# Mutating a minibinder against a VanZ family protein

The target was a VanZ family protein from an unclassified member of Candidatus Margulisiibacteriota.

Target sequence: MIISKKVAIYYLPPILYMGIIFYLSSRPGSSLHLPEFSNIDKLLHFAEYLGLSFLCYRALFADKRWQFKKISGAVIAFVALFAFFDELHQYFVPGRDASAADFSVDVLGVLVMSWFYKE

Starting minibinder: NDIKKLIKALIKLYKLLGKLGKQDFKIQIQKKKLKKIAKKGGKKGAKKEAKKIKKELKKNIKENEKTMIKLIKQLIKIFKELIKIMKSHSQ

Predicted complex (target, then binder):
């Protein structure tokens, strides 16, 4: 499979976005001044993975080699896997806790974006 | 300072994401219109309408790609801000 130069640039935004998510999650909790409300943290997780899912869908739809049904399965699997490893990574970061609630919100973000793209 | 700049850059990032999504939706509607016209086939009025929509579609696709390039630049700017924050916290 050879990807055209024009289509390849559509993959750059989700890759860069993933790097930003990973960097933010690798910082100790005390090194960032975040709001103390747990709802704000959940909102940030949702926004992060909603945005990532959007960029992934854009890239795969621009890559016309993909079937539409396979696109949603691929995006959900990829983003959920990234979220899982990101939460696992946070377990080892001082001042950060891995939580199933955070992972659930991350997955909700990809599911909401998948719903928009289903139609 | 650096954290304020990061927050401002993140806000601009999400504005660009919103603009990109709005443009994508507009392009999708135009593509659906062209499909409907193609199914009707053959009519002179439909042919002229399709040509006009194709012209606007090309313009909107160009704007969408320009917005994506702005998004890439904004993502790079956010990485630069994150690197600055890392250096200011070094022991």
């Amino acid at each position: 499979m050879i990807i055209s130069k024009k289509v390849a640039i559509y993959y750059l935004p989700p890759i860069l976005y993933m790097g930003i998510i990973f960097y933010l999650s690798s910082r100790p909790g005390s090194s960032l001044h975040l709001p103390e409300f747990s709802n704000i943290d959940k909102l940030l997780h949702f926004a992060e993975y909603l945005g990532l899912s959007f960029l992934c869908y854009r890239a795969l739809f621009a890559d016309k080699r993909w079937q539409f049904k396979k696109i949603s399965g691929a995006v959900i699997a990829f983003v959920a896997l990234f979220a899982f490893f990101d939460e696992l990574h946070q377990y080892f970061v001082p001042g950060r806790d891995a939580s199933a609630a955070d992972f659930s919100v991350d997955v909700l973000g990809v599911l909401v974006m998948s719903w928009f793209y289903k139609e | 300072n650096d954290i304020k700049k990061l927050i401002k850059a993140l806000i601009k990032l999400y504005k660009l994401l919103g603009k990109l999504g709005k443009q994508d939706f507009k392009i999708q509607i135009q593509k659906k219109k062209l499909k409907k016209i193609a199914k009707k086939g053959g009519k002179k009025g439909a042919k002229k309408e399709a040509k006009k929509i194709k012209k606007e579609l090309k313009k909107n696709i160009k704007e969408n790609e320009k917005t994506m390039i702005k998004l890439i630049k904004q993502l790079i700017k956010i990485f630069k801000e994150l690197i600055k924050i890392m250096k200011s916290h070094s022991q």

All structures here were computer models, and every effect on binding was predicted from them rather than measured.

## Mutant 1: L17→H/I72→V

The predicted effect of L17→H/I72→V on binding was strongly unfavorable. In the starting design, L17 on the binder's first helix lay against target F54 and L55, while I72 on its second helix met target I9, L12 and P13. The mutant could not be placed reliably on the target. A polar histidine and a shorter valine may each have weakened a hydrophobic patch, but their effects could not be separated. The starting sequence remained the working design.

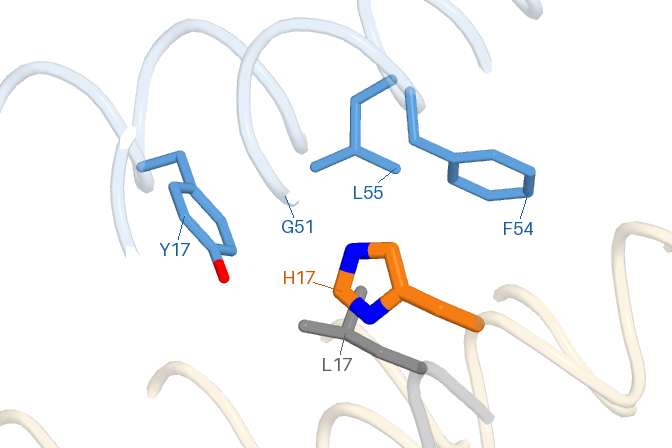
L17→H is shown with target Y17, G51, F54 and L55, with the old side chain in gray, the new one in orange and target residues in blue. Dashes in these pictures mark polar contacts in a single prediction; the discussion ignores those that don't recur across predictions.

## Mutant 2: L20→V/I72→F/I78→L/F79→Y

With L20→V/I72→F/I78→L/F79→Y built in, the binder was expected to be a looser partner for the target. Binder V20 still reached target F54 and R58, and L78 still met target I20. The larger F72 touched target L12 and L16 but gave up I9 and P13. Binder Y79 kept the contacts of F79 with target L16, G19 and I20 and added a hydrogen bond to the L16 backbone. That bond did not rescue the combination, which was dropped.

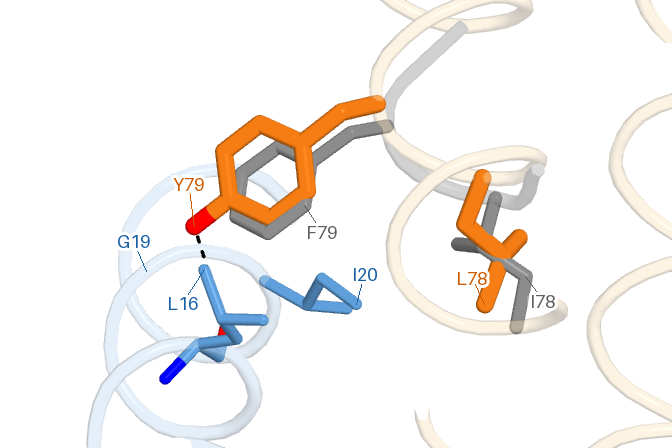
F79→Y and I78→L are shown with target L16, G19 and I20.

## Mutant 3: D24→R/F79→W

Versus the working design, D24→R/F79→W was predicted to be much the weaker binder, and it gave no dependable model of the complex. D24, on the binder's first helix, had formed a salt bridge with target R58, so an arginine there would bring like charges together. Tryptophan may also have been too broad for the surface around target G19 that binder F79 had covered. Neither mutation was kept.

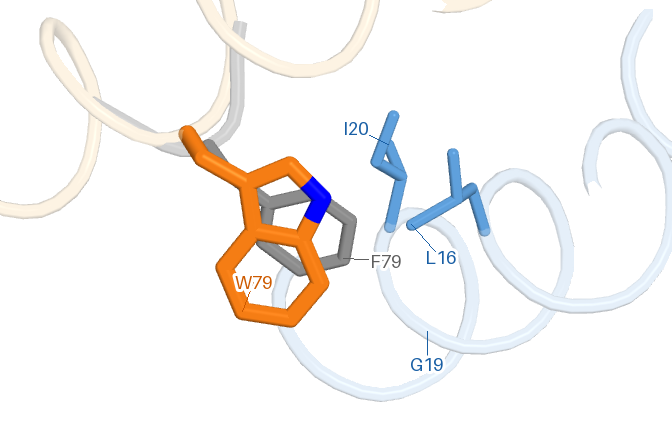
F79→W, laid onto the earlier design's pose, is shown with target L16, G19 and I20.

## Mutant 4: L20→Y

The modelled interaction of the L20→Y mutant lost much of its strength against the working design. Binder L20 had rested against target F54 and R58, whereas with tyrosine no trustworthy binding arrangement emerged. This single mutation was enough to do the damage, perhaps through the bulk of the ring or the burial of its hydroxyl. Leucine was retained.

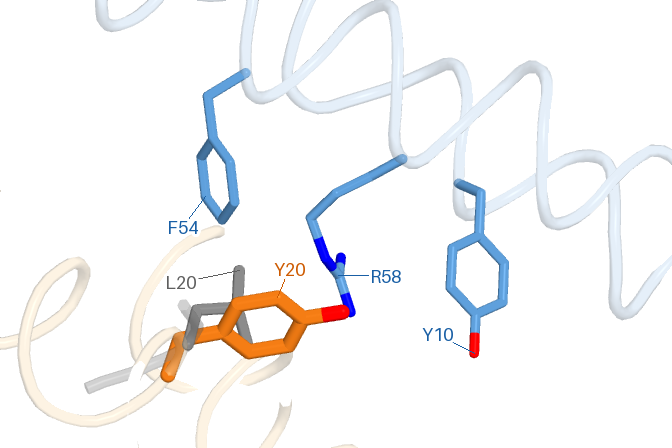
L20→Y, laid onto the earlier design's pose, is shown with target Y10, F54 and R58.

## Mutant 5: Y14→V/L17→V/L20→Y/L82→V

In the model, Y14→V/L17→V/L20→Y/L82→V appeared to leave the binder far worse at binding the target, with no convincing placement. Binder Y14 had hydrogen-bonded to target Y17 and the backbone of A47, which a valine side chain cannot do. Valines at binder positions 17 and 82 also offered less reach toward target F54 and L55, and I20 and Y23, respectively. Since L20→Y had been so damaging alone, the rejected mutant said little about the valines.

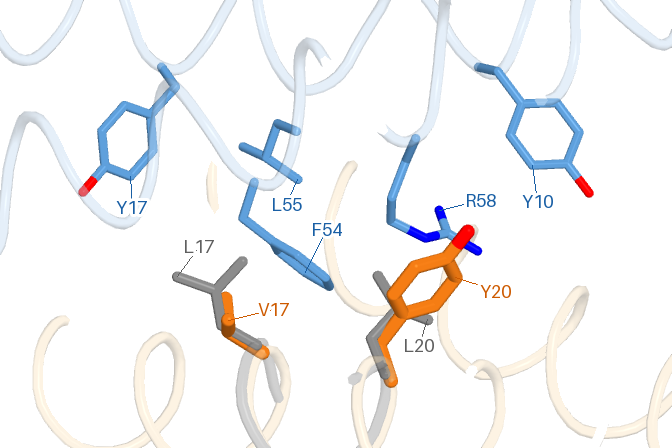
L20→Y and L17→V, laid onto the earlier design's pose, are shown with target Y10, Y17, F54, L55 and R58.

## Mutant 6: L71→F/F79→Y

The computed effect of L71→F/F79→Y on binding was unfavorable. On the binder's second helix, F71 kept the leucine's contact with target P13 and extended to L55. Binder Y79 again hydrogen-bonded to the backbone of target L16, while binder L20, M68 and I72 lost touch with target R58, Y10 and L12, respectively. Both weakened mutants with Y79 cast suspicion on its hydroxyl, but neither had tested it alone. The pair was set aside.

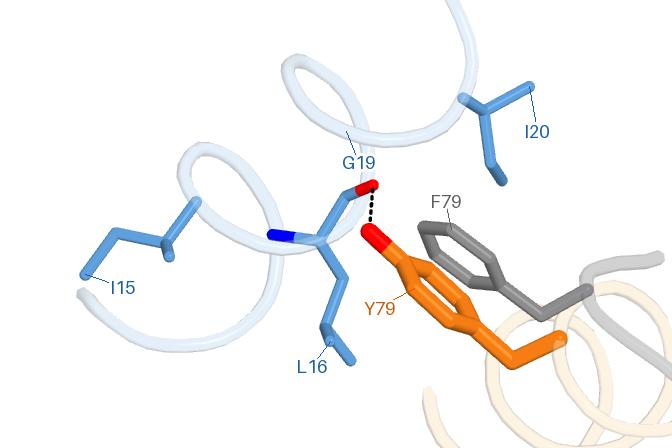
F79→Y is shown with target I15, L16, G19 and I20.

## Mutant 7: L71→R/L82→R

Given L71→R/L82→R, the binder was predicted to be a far looser partner, and its position on the target became uncertain. Binder L71 had covered target P13, and L82 had lain against target I20 and Y23. Burying a charged group on such surfaces costs hydration with little in return, which plausibly explained the loss, though either arginine could have been responsible. Both were discarded.

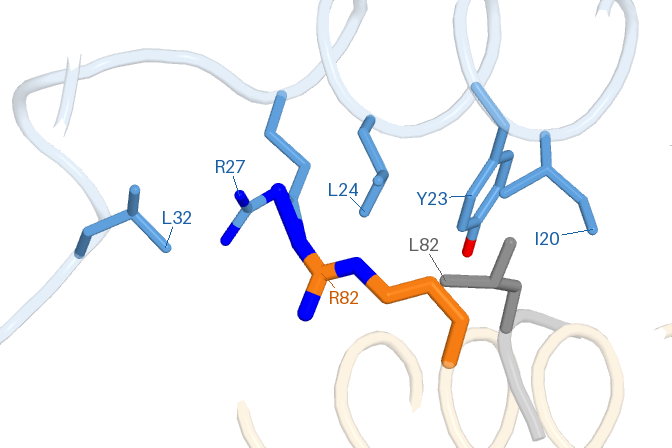
L82→R is shown with target I20, Y23, L24, R27 and L32.

## Mutant 8: L20→F

Compared with the working design, L20→F was probably a much weaker binder in the model. As with tyrosine, no reliable complex was obtained. Phenylalanine has no hydroxyl, so the shared result pointed to the ring itself: the space beside target F54 and R58 apparently suited an aliphatic side chain better than a rigid aromatic one. Binder L20 stayed.

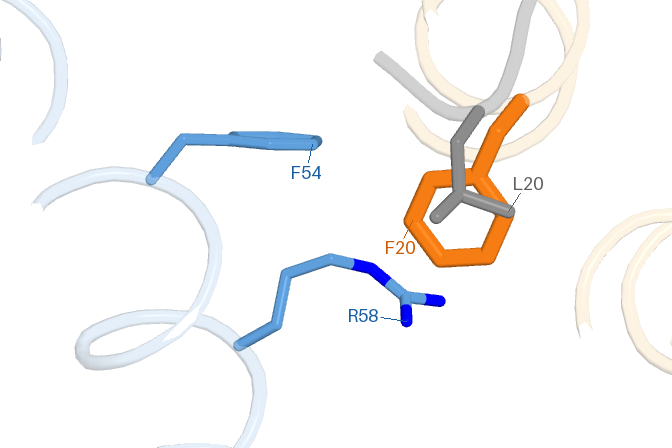
L20→F, laid onto the earlier design's pose, is shown with target F54 and R58.

## Mutant 9: L71→F

The interaction made by the L71→F mutant gained predicted strength over the working design. Binder F71 exchanged the leucine's contact with target P13 for one with L55, suggesting that the longer hydrophobic side chain filled space the leucine could not reach. The first helix adjusted too: binder D24 met target F54 and hydrogen-bonded to Y117, and binder F25 reached target F116. The gain came despite the loss of salt bridges from binder D24 to target R58 and from binder E65 to target K6.

L71→F was adopted into the working design. Because mutant 6 differed from it only by F79→Y, the tyrosine now accounted for that earlier loss, perhaps because its hydroxyl was costly to bury even with a hydrogen bond.

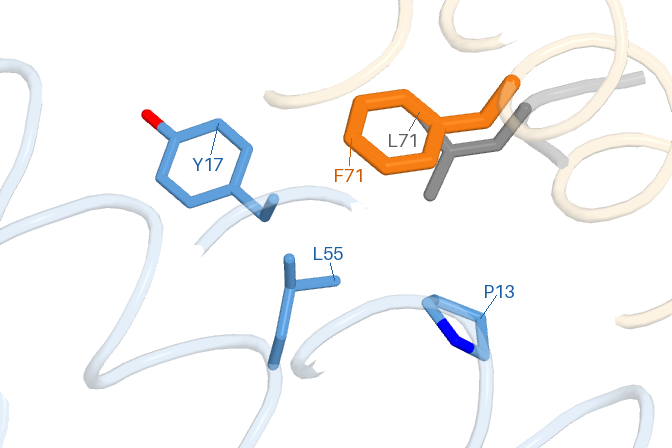
L71→F is shown with target P13, Y17 and L55.

## Mutant 10: L20→M/Q28→R/F79→I/L82→Q

In the model, L20→M/Q28→R/F79→I/L82→Q left the binder about as good at binding as before. The flexible M20 preserved the contact with target F54, consistent with a preference for aliphatic side chains there. Binder R28 traded the glutamine's contacts with target F61 and Y117 for a hydrogen bond to the F116 backbone. Binder I79 held target L16 and I20 but lost G19, and Q82 lay against target I20 and Y23. Gains and losses may have cancelled, and the working design was unchanged.

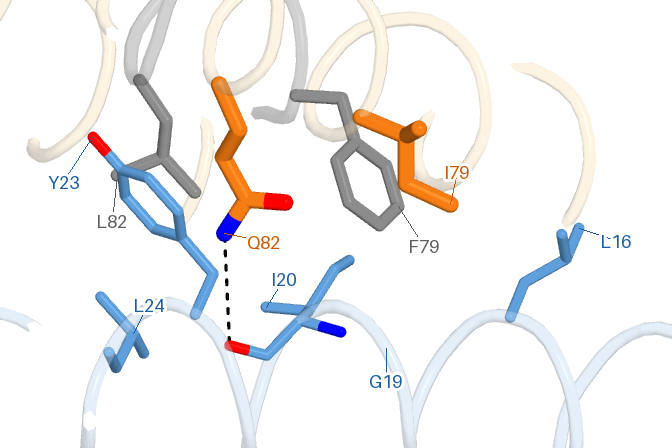
F79→I and L82→Q are shown with target L16, G19, I20, Y23 and L24.

## Mutant 11: L82→M

For L82→M, the predicted effect on binding was unfavorable. Near the end of the second helix, binder M82 touched target I20 as well as Y23, but the backbone hydrogen bond that L82 had made to Y23 disappeared. Farther away, binder F25 lost target Y117 and Q28 lost target F61. A small shift of the whole binder may have been involved, although the contacts did not clearly explain the result. The mutation was not taken up.

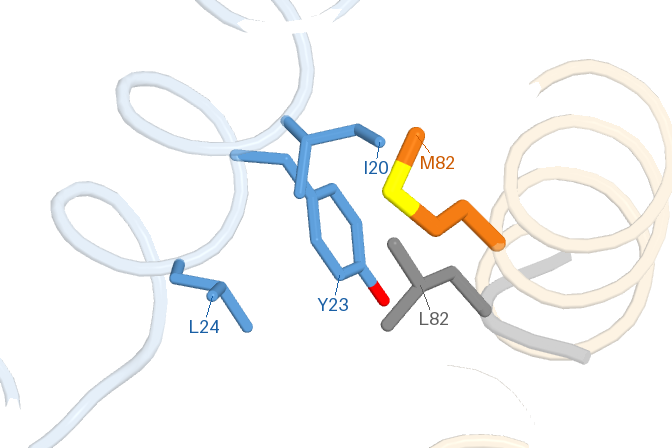
L82→M is shown with target I20, Y23 and L24.

## Mutant 12: Y14→N

Introducing Y14→N was expected to give the target a looser partner. Binder Y14 had lain against target Y17 and A47 and hydrogen-bonded to Y17, whereas asparagine only grazed Y17. Hydrogen-bonding ability evidently was not enough without the length and surface of the aromatic ring. The tyrosine was kept.

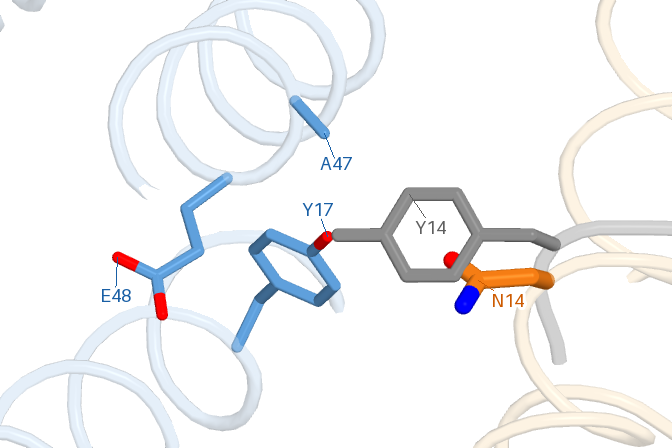
Y14→N is shown with target Y17, A47 and E48.

## Mutant 13: D24→E/F25→I/E65→D/L82→I

Against the working design, D24→E/F25→I/E65→D/L82→I was predicted to be the weaker binder. Binder E24 kept the hydrogen bond to target Y117 but lost contact with R58, and I25 retained target F116 but not Y117. On the second helix, the shorter D65 formed a salt bridge with target R58 in place of the glutamate's interactions with K5, I9 and Y10. Binder I82 still touched target Y23, without the backbone hydrogen bond. Chemically conservative mutations had thus rearranged the contacts, and none was carried forward.

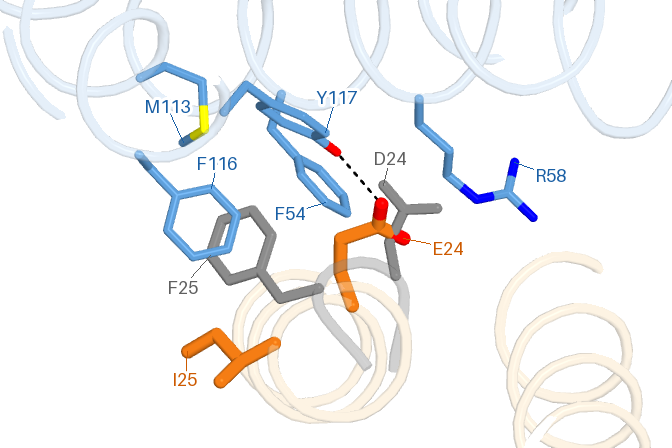
D24→E and F25→I are shown with target F54, R58, M113, F116 and Y117.

## Mutant 14: Q28→R/K32→R

The computed interaction of the Q28→R/K32→R mutant was stronger than that of the working design. Both positions lay on the binder's first helix, facing the target's C-terminal end. Binder R28 stayed against target Y117 while releasing F61. Binder R32 kept the lysine's hydrogen bond to the backbone of target E119 and also settled against that residue. Arginine's broad, positively charged group plausibly suited this aromatic and acidic region, even though binder F25 lost target F116 and Y117. Neither mutation could be credited alone, and both entered the working design.

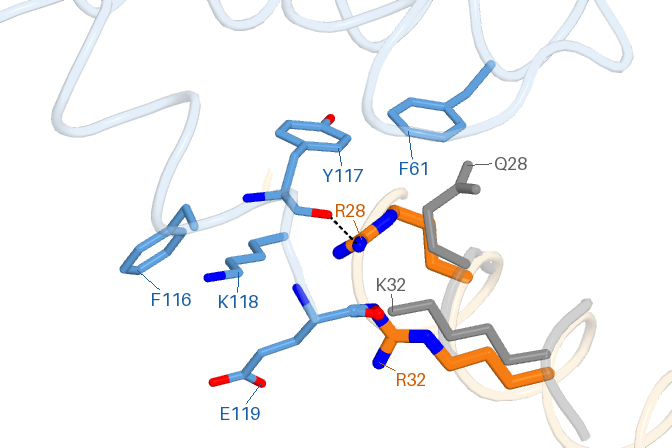
Q28→R and K32→R are shown with target F61, F116, Y117, K118 and E119.

## Mutant 15: G21→M/L75→Q

In the model, G21→M/L75→Q appeared to make the binder worse at binding the target. Where binder G21 had only brushed target F54, methionine reached L50, F54 and M113. Binder Q75 kept the leucine's contacts with target L16 and I20, lost Y17, and hydrogen-bonded to the P13 backbone. Binder E65 and I69 both withdrew from target I9. The methionine may have wedged the partners apart, or the amide may have sat poorly among hydrophobic residues. The pair was rejected.

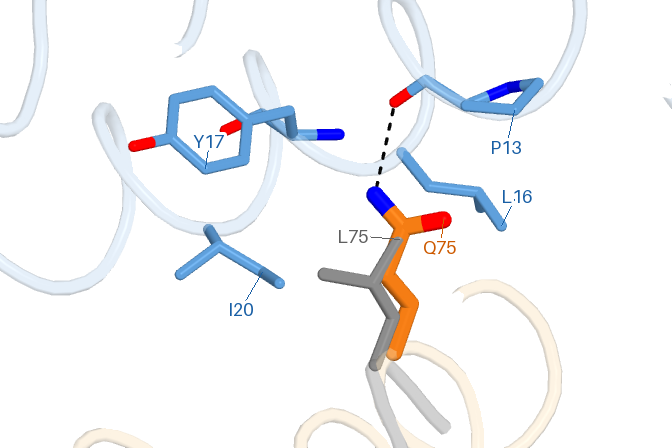
L75→Q is shown with target P13, L16, Y17 and I20.

## Mutant 16: L17→M/N64→I/I69→P/I85→H

The predicted effect of L17→M/N64→I/I69→P/I85→H was strongly unfavorable. Binder M17 touched target Y17, G51 and F54 but gave up L55. Binder I64 could not reproduce the asparagine's hydrogen bond to target R58, and P69 lost the isoleucine's contact with target I9. Proline also lacks the backbone amide hydrogen that a helix needs, so it may have distorted the second helix. A new hydrogen bond from binder H85 to target Y23 did not compensate, and the mutant was abandoned.

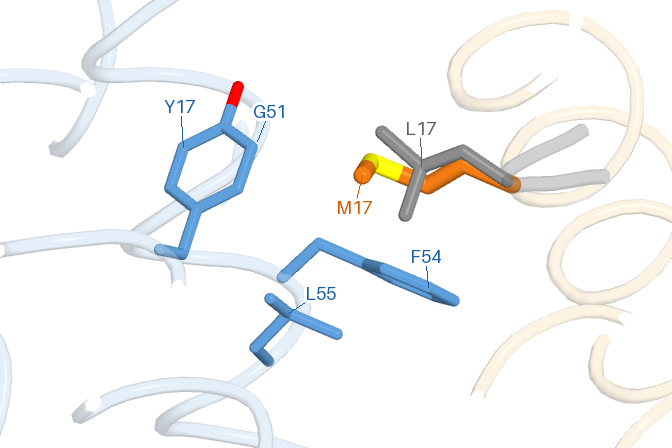
L17→M is shown with target Y17, G51, F54 and L55.

## Mutant 17: L75→Q/H89→E

Carrying L75→Q/H89→E, the binder was expected to be an essentially unchanged partner. Binder Q75 again hydrogen-bonded to the backbone of target P13 and lost Y17. Near the binder's C-terminus, E89 formed a salt bridge with target R27, which histidine had scarcely reached. Either glutamine was tolerated at position 75 or the salt bridge offset its cost. The working design stayed as it was.

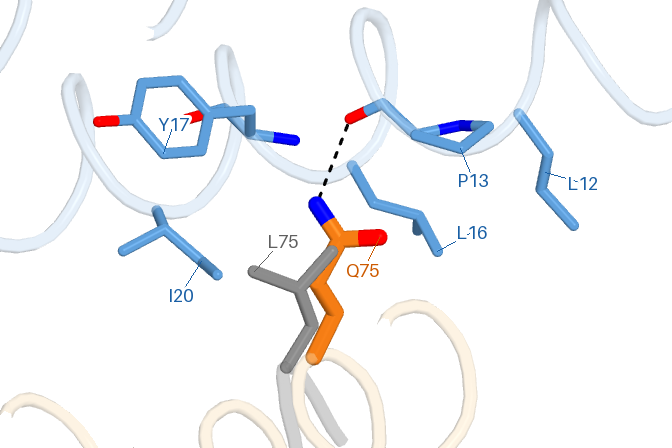
L75→Q is shown with target L12, P13, L16, Y17 and I20.

## Mutant 18: A9→L/K35→R/M68→A/L82→M

Versus the working design, A9→L/K35→R/M68→A/L82→M was predicted to be the stronger binder. Binder position 9 made no lasting target contact with either residue, but R35 formed a salt bridge with target E119 that lysine had not made. Binder A68 largely relinquished the methionine's contacts with target I9, P13 and R58. The smaller residue may have let its neighbors settle, since binder F71 gained target P13 and E65 switched its salt bridge from target K5 to K6. Binder M82 touched target Y23 without the backbone hydrogen bond. L82→M had been unfavorable alone, so the other mutations probably outweighed it or changed its setting. All four were adopted.

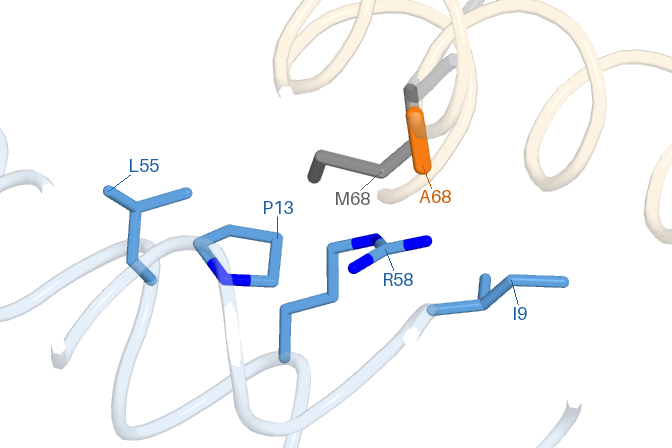
M68→A is shown with target I9, P13, L55 and R58.

## The resulting design

The best design overall carried A9→L/Q28→R/K32→R/K35→R/M68→A/L71→F/L82→M. Its predicted binding was far better than that of the starting design, and its interface was modelled with confidence.

Final sequence: NDIKKLIKLLIKLYKLLGKLGKQDFKIRIQKRKLRKIAKKGGKKGAKKEAKKIKKELKKNIKENEKTAIKFIKQLIKIFKEMIKIMKSHSQ

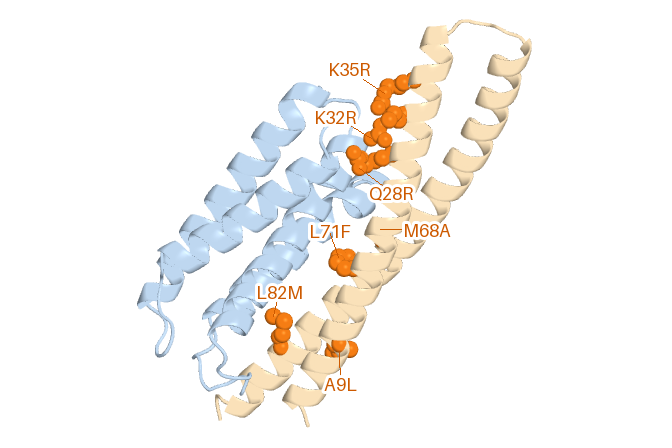
The whole final complex is shown with the target in pale blue, the binder in pale orange and side chains that differ from the start as orange spheres.

## What the predictions favored

The predictions favored a hydrophobic interface spread over both binder helices. On the first, L13 and the long aromatic Y14 met target Y17, L17 covered target F54 and L55, and position 20 needed an aliphatic side chain beside F54. On the second, phenylalanine at 71 reached target P13 and L55 and gave the only gain traced to a single mutation. Binder I69, I72, L75, I78 and F79 followed the target helix from I9 to I20, while positions 82 and 86 offered nonpolar side chains to target Y23.

Around this core, the models favored arginines at binder positions 28, 32 and 35, toward target Y117 and E119, though these gains came only in combinations. They also retained hydrogen bonds from binder D24 to target Y117, N64 to target R58 and E65 to target Y10, with E65 long enough to pair with target K6.

The clearest things to avoid were aromatic rings at binder position 20, asparagine at 14 and tyrosine at 79. Combined mutations also argued, less directly, against replacing L17, reversing the charge at 24, burying arginine at 71 or 82, and placing proline within a helix. A new hydrogen bond or salt bridge did not by itself ensure better predicted binding.